Student: The target is the addiction module toxin RelE, from bacteria.

Target sequence: MEQSTRFAKAKRRLPSRGQLTLDKEIKRLIENPLIGEMKVGALKGVRVLKFKLGSLQLLMAYMFNERRNVIELLDVGPHENFYRDLASYVQER

Starting binder: MILEATLNEDGRATVELMPIGEPPEYTAELTEEQAVELLRRVAEAFGVPDTGAEVYADDPEALARAVLRLIEEIRAQ

Predicted structure:
């Protein structure tokens, strides 16, 4: 499991309860890296796992290298502007 | 209301029309190429960036009408 600096910063911005919920979702991801839905087109290769924090939906974006069996956590956050910002980030890496 | 596309394990794509955080109100299966084309054309119709992931619109009826029309057009090609 690897995480980007972007992911680490996004996680730290979550309240403590949100960080605990995210940790549970990361465990689910480790148990089944294919659980997130694969995007199409320019974001192909990126998977997104949706989960709830109370009534708020959060998105966790990641990549899974099947050959190396490595998960790379990219970003986490609410839906607003998530994909626009993610697309820009992926393009710049 | 969002239009979202995901790539299935079989190489086809599922497109969904749904409110944020809610179950989809409409679902269709397309080829990967058709789903990419749908996202591009809907984004163009609503004057928003094509992120490759989704299209958001404030007017759910307008989005639904555009999506259903464009799916028929794309499938007919």
């Amino acid at each position: 499991m690897e995480q980007s600096t972007r992911f680490a910063k996004a996680k730290r911005r979550l309240p403590s309860r949100g960080q605990l919920t995210l940790d549970k979702e990361i465990k689910r991801l480790i148990e089944n890296p294919l659980i997130g839905e694969m995007k199409v087109g320019a974001l192909k290769g990126v998977r997104v796992l949706k989960f709830k924090l109370g009534s708020l939906q959060l998105l966790m974006a990641y990549m899974f290298n099947e050959r190396r069996n490595v998960i790379e956590l990219l970003d986490v956050g609410p839906h607003e502007n998530f994909y626009r910002d993610l697309a820009s980030y992926v393009q710049e890496r | 209301m969002i239009l979202e596309a995901t790539l299935n394990e079989d190489g086809r794509a599922t497109v969904e029309l749904m409110p944020i955080g809610e179950p989809p109100e409409y679902t269709a299966e397309l080829t990967e190429e058709q789903a990419v084309e749908l996202l591009r054309r809907v984004a163009e119709a609503f004057g928003v960036p094509d992120t490759g992931a989704e299209v958001y619109a404030d007017d759910p009826e307008a989005l639904a009408r555009a999506v259903l029309r464009l799916i028929e057009e794309i499938r007919a090609q």

Every structure and outcome here comes from prediction, and none from a laboratory measurement. What happens in the first round, with Gly21Ala + Gly52Ile in the binder?

Tutor: Predicted affinity falls sharply. These loop glycines only graze the target, Gly21 at Lys52 and Gln57, Gly52 at Val40, yet the variant has no reliable pose. Either loop may need glycine's flexibility.

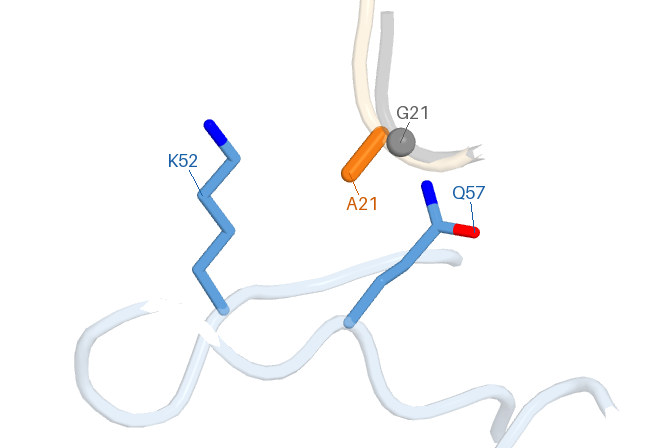
Gly21Ala near target Lys52 and Gln57, with the old side chain gray, the new one orange and target residues blue. These views use one predicted model apiece and draw its polar contacts as dashes; the discussion ignores those that don't recur across predictions.

Student: What about Thr6Tyr + Leu7Tyr?

Tutor: Computed binding goes far down, and placement becomes uncertain. In the first strand, Thr6 rests on target Glu37, while Leu7 touches target Lys44 and Met38, pairing backbones with the latter. Two rings may crowd that pairing.

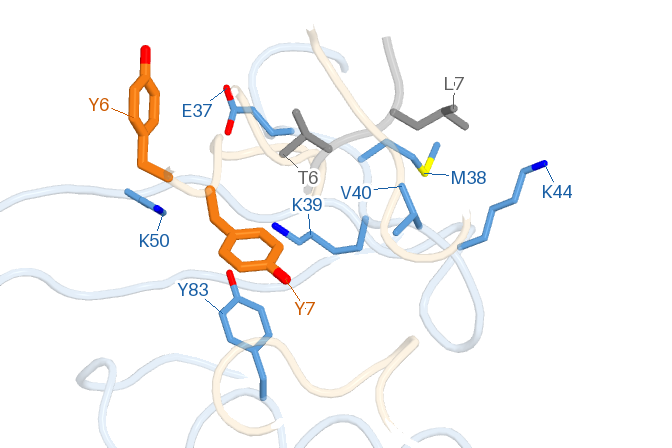
Thr6Tyr + Leu7Tyr laid onto the earlier pose, near target Glu37, Met38 and Lys44.

Student: And Ala53Gln?

Tutor: Predicted affinity rises greatly, making this the current lead. In its loop, alanine touched only target Tyr83. Glutamine also reaches target Lys39 and Leu43 and hydrogen-bonds to Val40's backbone, so its length and polar tip probably both help. Binder Ala5 and Glu32 gain hydrogen bonds too.

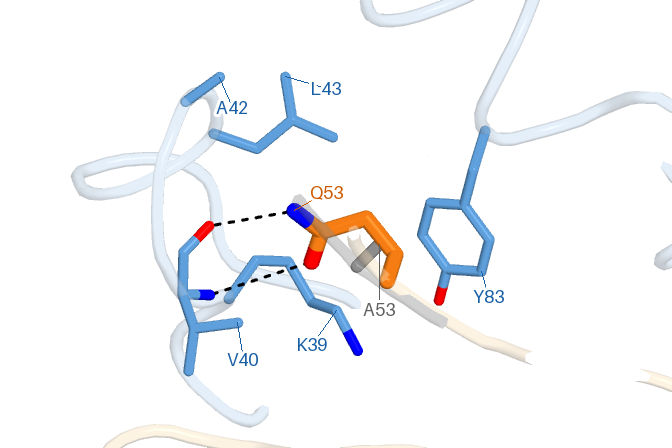
Ala53Gln among target Lys39, Val40, Leu43 and Tyr83.

Student: How does Gly21Gln fare?

Tutor: Computed binding drops steeply. Glutamine lies against target Lys52 and Gln57 and bonds to Ser55's backbone, but glycine's backbone hydrogen bond to Lys52 disappears. A side chain here seems to disturb the loop's fit.

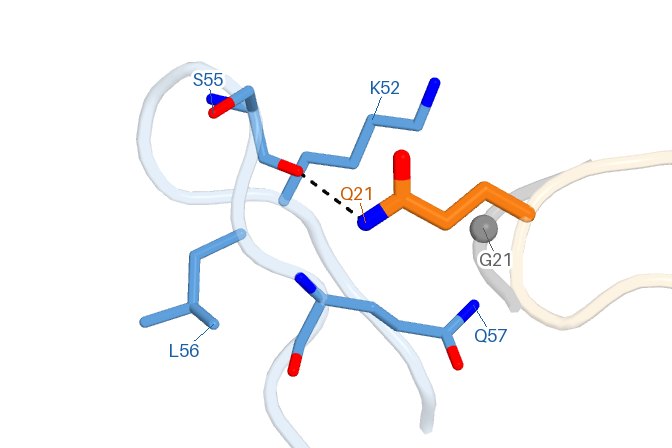
Gly21Gln beside target Lys52, Ser55 and Gln57.

Student: Ile20Leu + Glu32Phe?

Tutor: Predicted affinity falls far, leaving no dependable pose. Loop residue Ile20 contacted target Gln57 and His79. Glu32, in the first helix, formed a salt bridge with target Lys44 and a hydrogen bond to Gly41's backbone. Phenylalanine's ring can make neither, though either mutation could be responsible.

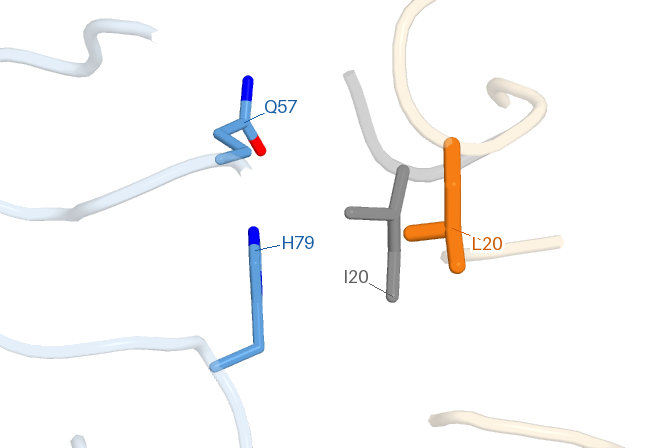
Ile20Leu laid onto the earlier pose, near target Gln57 and His79.

Student: What does Ile20His do alone?

Tutor: It sends computed binding far down. Histidine keeps no stable hold where isoleucine met target Gln57 and His79, and binder Glu32 leaves target Val40. A branched, nonpolar side chain may fit better.

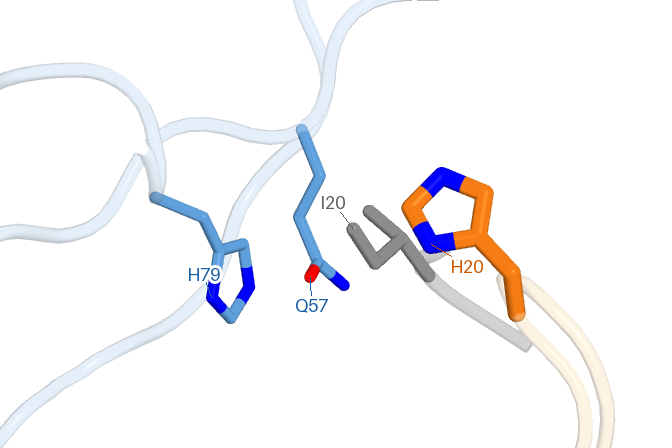
Ile20His with target Gln57 and His79.

Student: And Ala13Val + Gln53Tyr?

Tutor: There is a large fall in predicted affinity. Valine, in the second strand, meets target Val40 more fully, and tyrosine keeps glutamine's partners. But the pose shifts: binder Ala5 loses target Lys39 and Val40, and binder Leu7 loses target Lys44. The added bulk may displace the first strand.

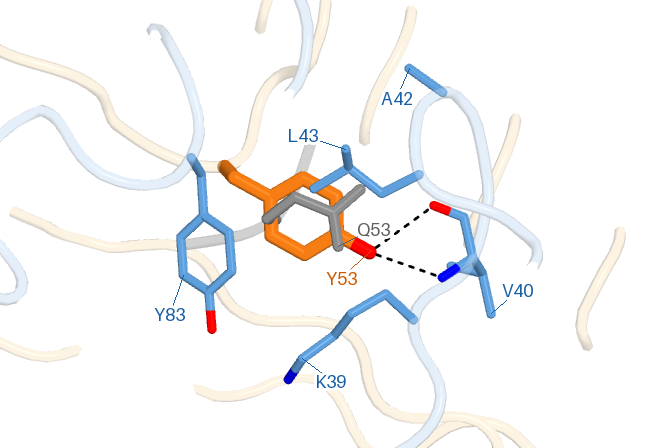
Gln53Tyr among target Lys39, Val40, Leu43 and Tyr83.

Student: What about Thr6Ile + Glu54Ala?

Tutor: Computed binding goes up, and this becomes the current lead, keeping Gln53. Isoleucine still rests on target Glu37. Loop residue 54 stays against target Tyr83 but gives up its hydrogen bond to His79. Binder Tyr56 now bonds to that histidine, and binder Glu4 to Tyr83. This rearrangement may explain the gain, but neither mutation can be credited alone.

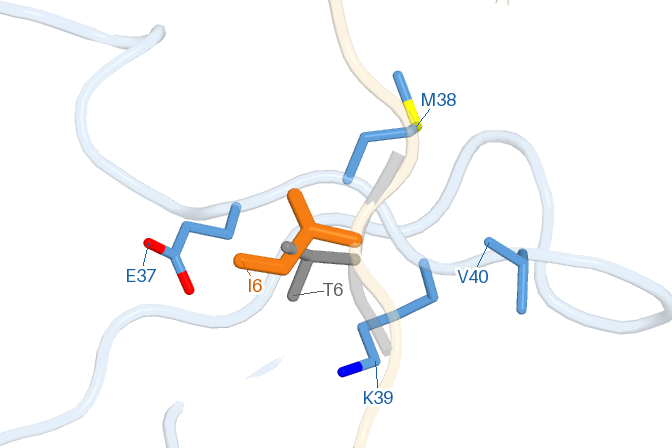
Thr6Ile beside target Glu37, Met38, Lys39 and Val40.

Student: Glu9Asp + Leu39His?

Tutor: Predicted affinity drops a long way. Loop position 9 has no lasting target contact either way, and helix residue Leu39 only brushed target Val40. Binder Glu32 loses target Val40 and Gly41, so histidine may unsettle the helix, but the contacts leave the cause unclear.

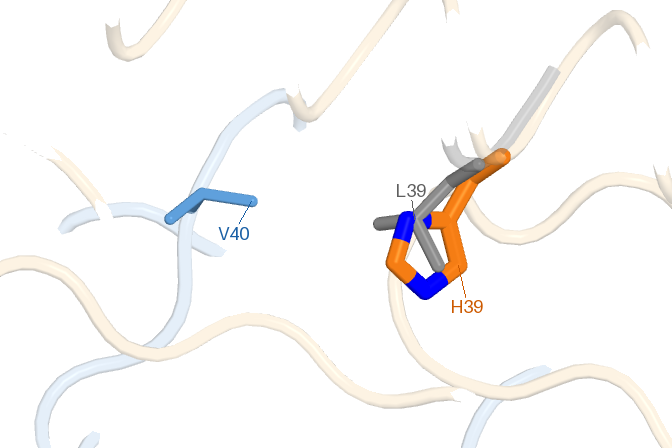
Leu39His near target Val40.

Student: What happens with Glu4Gly?

Tutor: Computed binding plunges, with no trustworthy pose. Glycine removes the first strand's salt bridge to target Lys50 and hydrogen bond to Tyr83, and may loosen the strand itself.

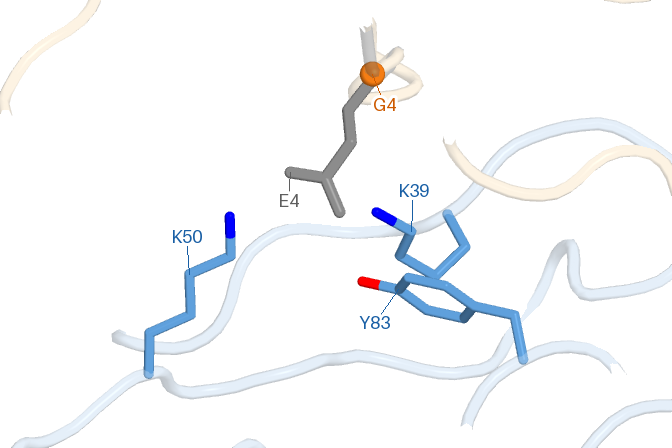
Glu4Gly laid onto the earlier pose, near target Lys39, Lys50 and Tyr83.

Student: And Glu4Gln?

Tutor: Predicted affinity again falls sharply, and no pose is convincing. Glutamine has nearly glutamate's shape and can hydrogen-bond, which suggests that the negative charge facing target Lys50 is what matters.

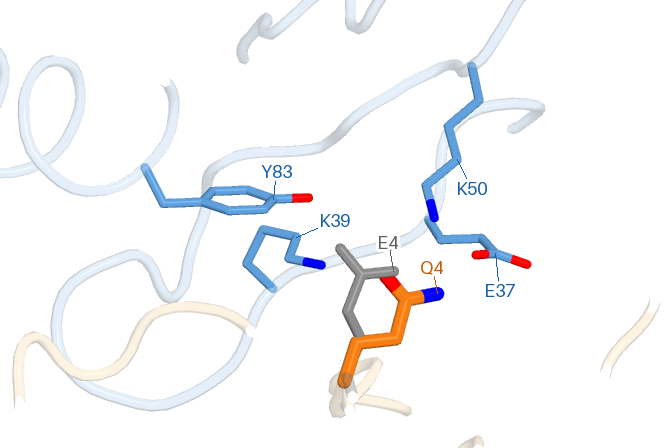
Glu4Gln laid onto the earlier pose, near target Lys39, Lys50 and Tyr83.

Student: Glu4Met + Gly21Asn?

Tutor: Computed binding goes far down, without a settled pose. Methionine cannot form the salt bridge to target Lys50, and asparagine may disturb Gly21's backbone bonds to target Lys52 and Gln57. Losing the charge could be enough.

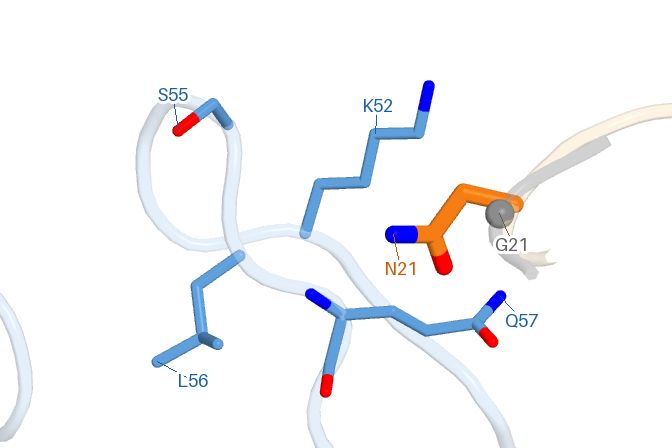
Gly21Asn laid onto the earlier pose, near target Lys52, Ser55 and Gln57.

Student: How about Ile2Ser + Ile20Gln?

Tutor: Predicted affinity falls. Serine loses the first strand's faint touch on target His79. Glutamine settles against target Gln57, but neighboring binder Gly21 loses both backbone bonds, and binder Tyr56 its bond to His79. Those losses plausibly outweigh the closer contact.

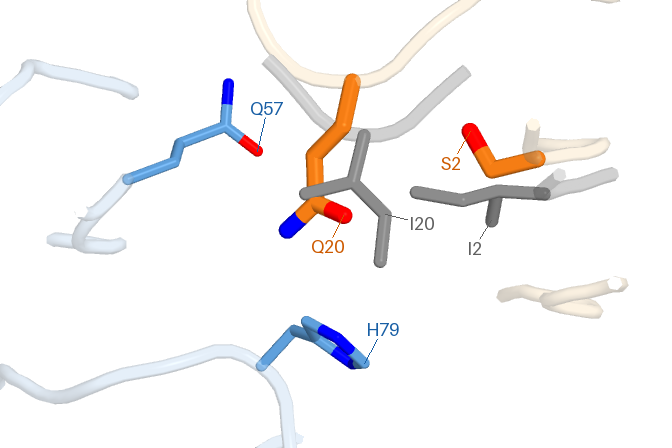
Ile2Ser + Ile20Gln near target Gln57 and His79.

Student: And Gln53Trp?

Tutor: Computed binding goes down heavily. Tryptophan reaches further, adding target Val48, Phe82 and Leu86, but gives up the bond to Val40's backbone. Binder Glu32 also loses target Val40 and Gly41. The large ring seems to gain its contacts at the expense of others.

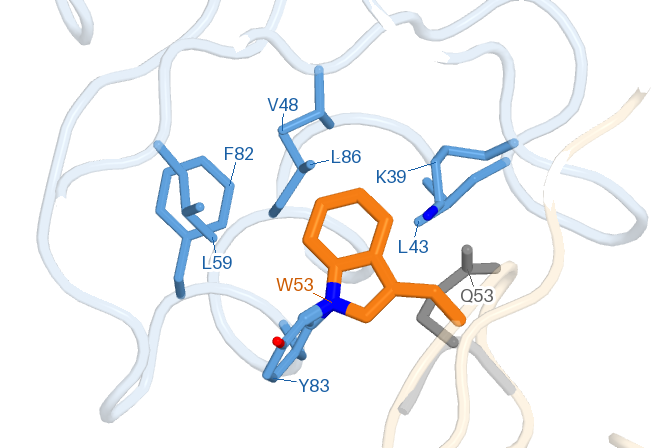
Gln53Trp among target Leu43, Val48, Phe82, Tyr83 and Leu86.

Student: Ile6Thr + Gln53Gly?

Tutor: Predicted affinity holds about level, so the current lead stays. Threonine adds a hydrogen bond to target Glu37. Glycine sheds glutamine's contacts but bonds through its backbone to target Lys39. These gains may offset the losses, so glutamine is not indispensable in this combination.

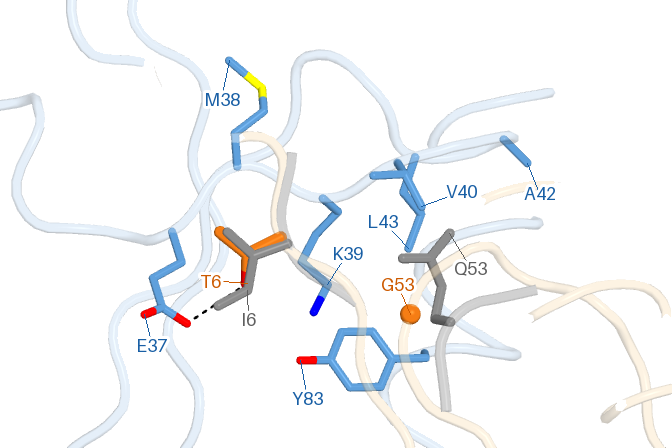
Ile6Thr + Gln53Gly near target Glu37, Lys39, Val40 and Tyr83.

Student: What about Gly21Tyr + Glu32Gln?

Tutor: Computed binding drops greatly. Tyrosine leans on target Leu56 and Gln57, without glycine's backbone bonds. Glutamine keeps target Val40 and Gly41 but loses the Lys44 salt bridge. Either loss could be costly.

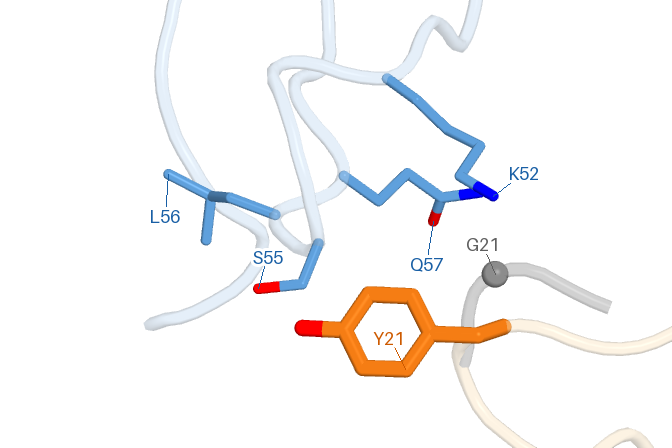
Gly21Tyr beside target Lys52, Leu56 and Gln57.

Student: Leu7Phe + Glu32Met?

Tutor: Predicted affinity falls steeply, and the binder cannot be placed reliably. Both original residues contact target Lys44. Methionine removes the charge facing it, while phenylalanine may crowd the backbone pairing with target Met38.

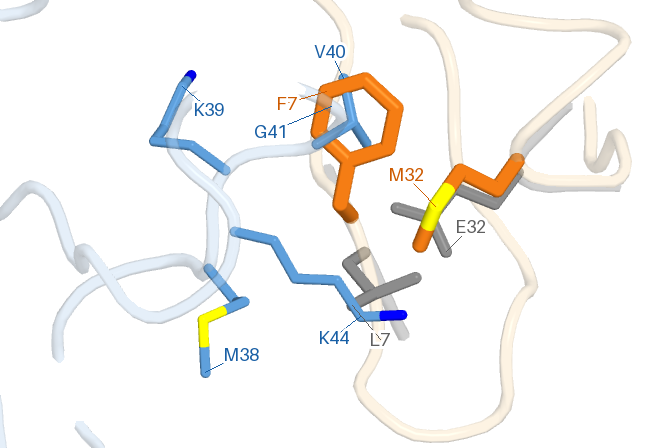
Leu7Phe + Glu32Met laid onto the earlier pose, near target Met38, Val40, Gly41 and Lys44.

Student: And Gln53Tyr by itself?

Tutor: Computed binding goes far down. This time tyrosine contacts target His79 and Tyr83, bonding to the latter's backbone and abandoning Lys39, Val40 and Leu43. Binder Glu4 loses its bond to Tyr83. As with tryptophan, a large ring appears to disrupt the surrounding fit.

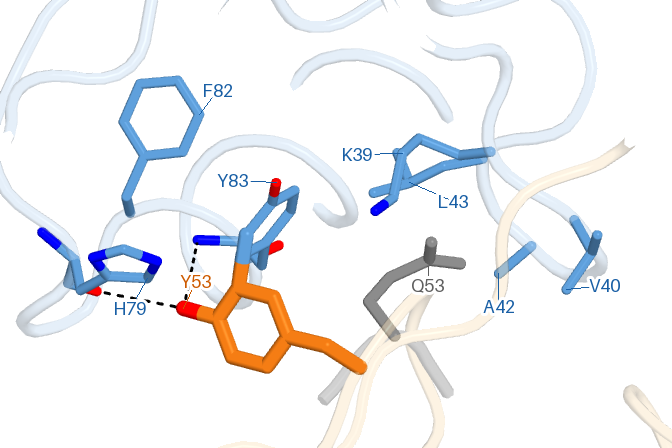
Gln53Tyr near target Lys39, Val40, Leu43, His79 and Tyr83.

Student: Which design is best overall?

Tutor: The one carrying Thr6Ile + Ala53Gln + Glu54Ala. Its modelled interface is confident, and its predicted affinity is far above the starting binder's.

Final sequence: MILEAILNEDGRATVELMPIGEPPEYTAELTEEQAVELLRRVAEAFGVPDTGQAVYADDPEALARAVLRLIEEIRAQ

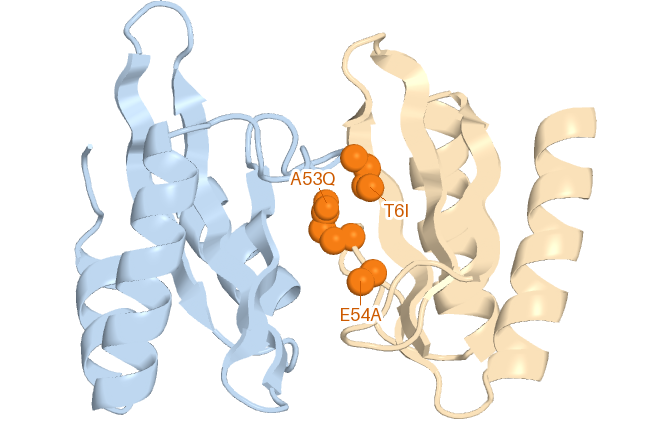
The final complex, with the target pale blue, the binder pale orange and side chains that differ from the start as orange spheres.

Student: What does this target want from a binder?

Tutor: The predictions favor a negative charge at binder position 4, facing target Lys50, and glycine at 21, whose backbone bonds to target Lys52 and Gln57. They also support Glu32 against target Lys44 and Leu7 pairing with target Met38, though those two change only alongside other mutations.

At binder position 53, they favor glutamine reaching target Val40's backbone, with glycine tolerated alongside Thr6. Ile6 with Ala54 does well, leaving binder Tyr56 bonded to target His79, and isoleucine fares best at 20.

They disfavor neutralizing Glu4, adding a side chain at 21, histidine at 20, and large aromatic rings at 53 and probably 7, even where a replacement touches more of the target.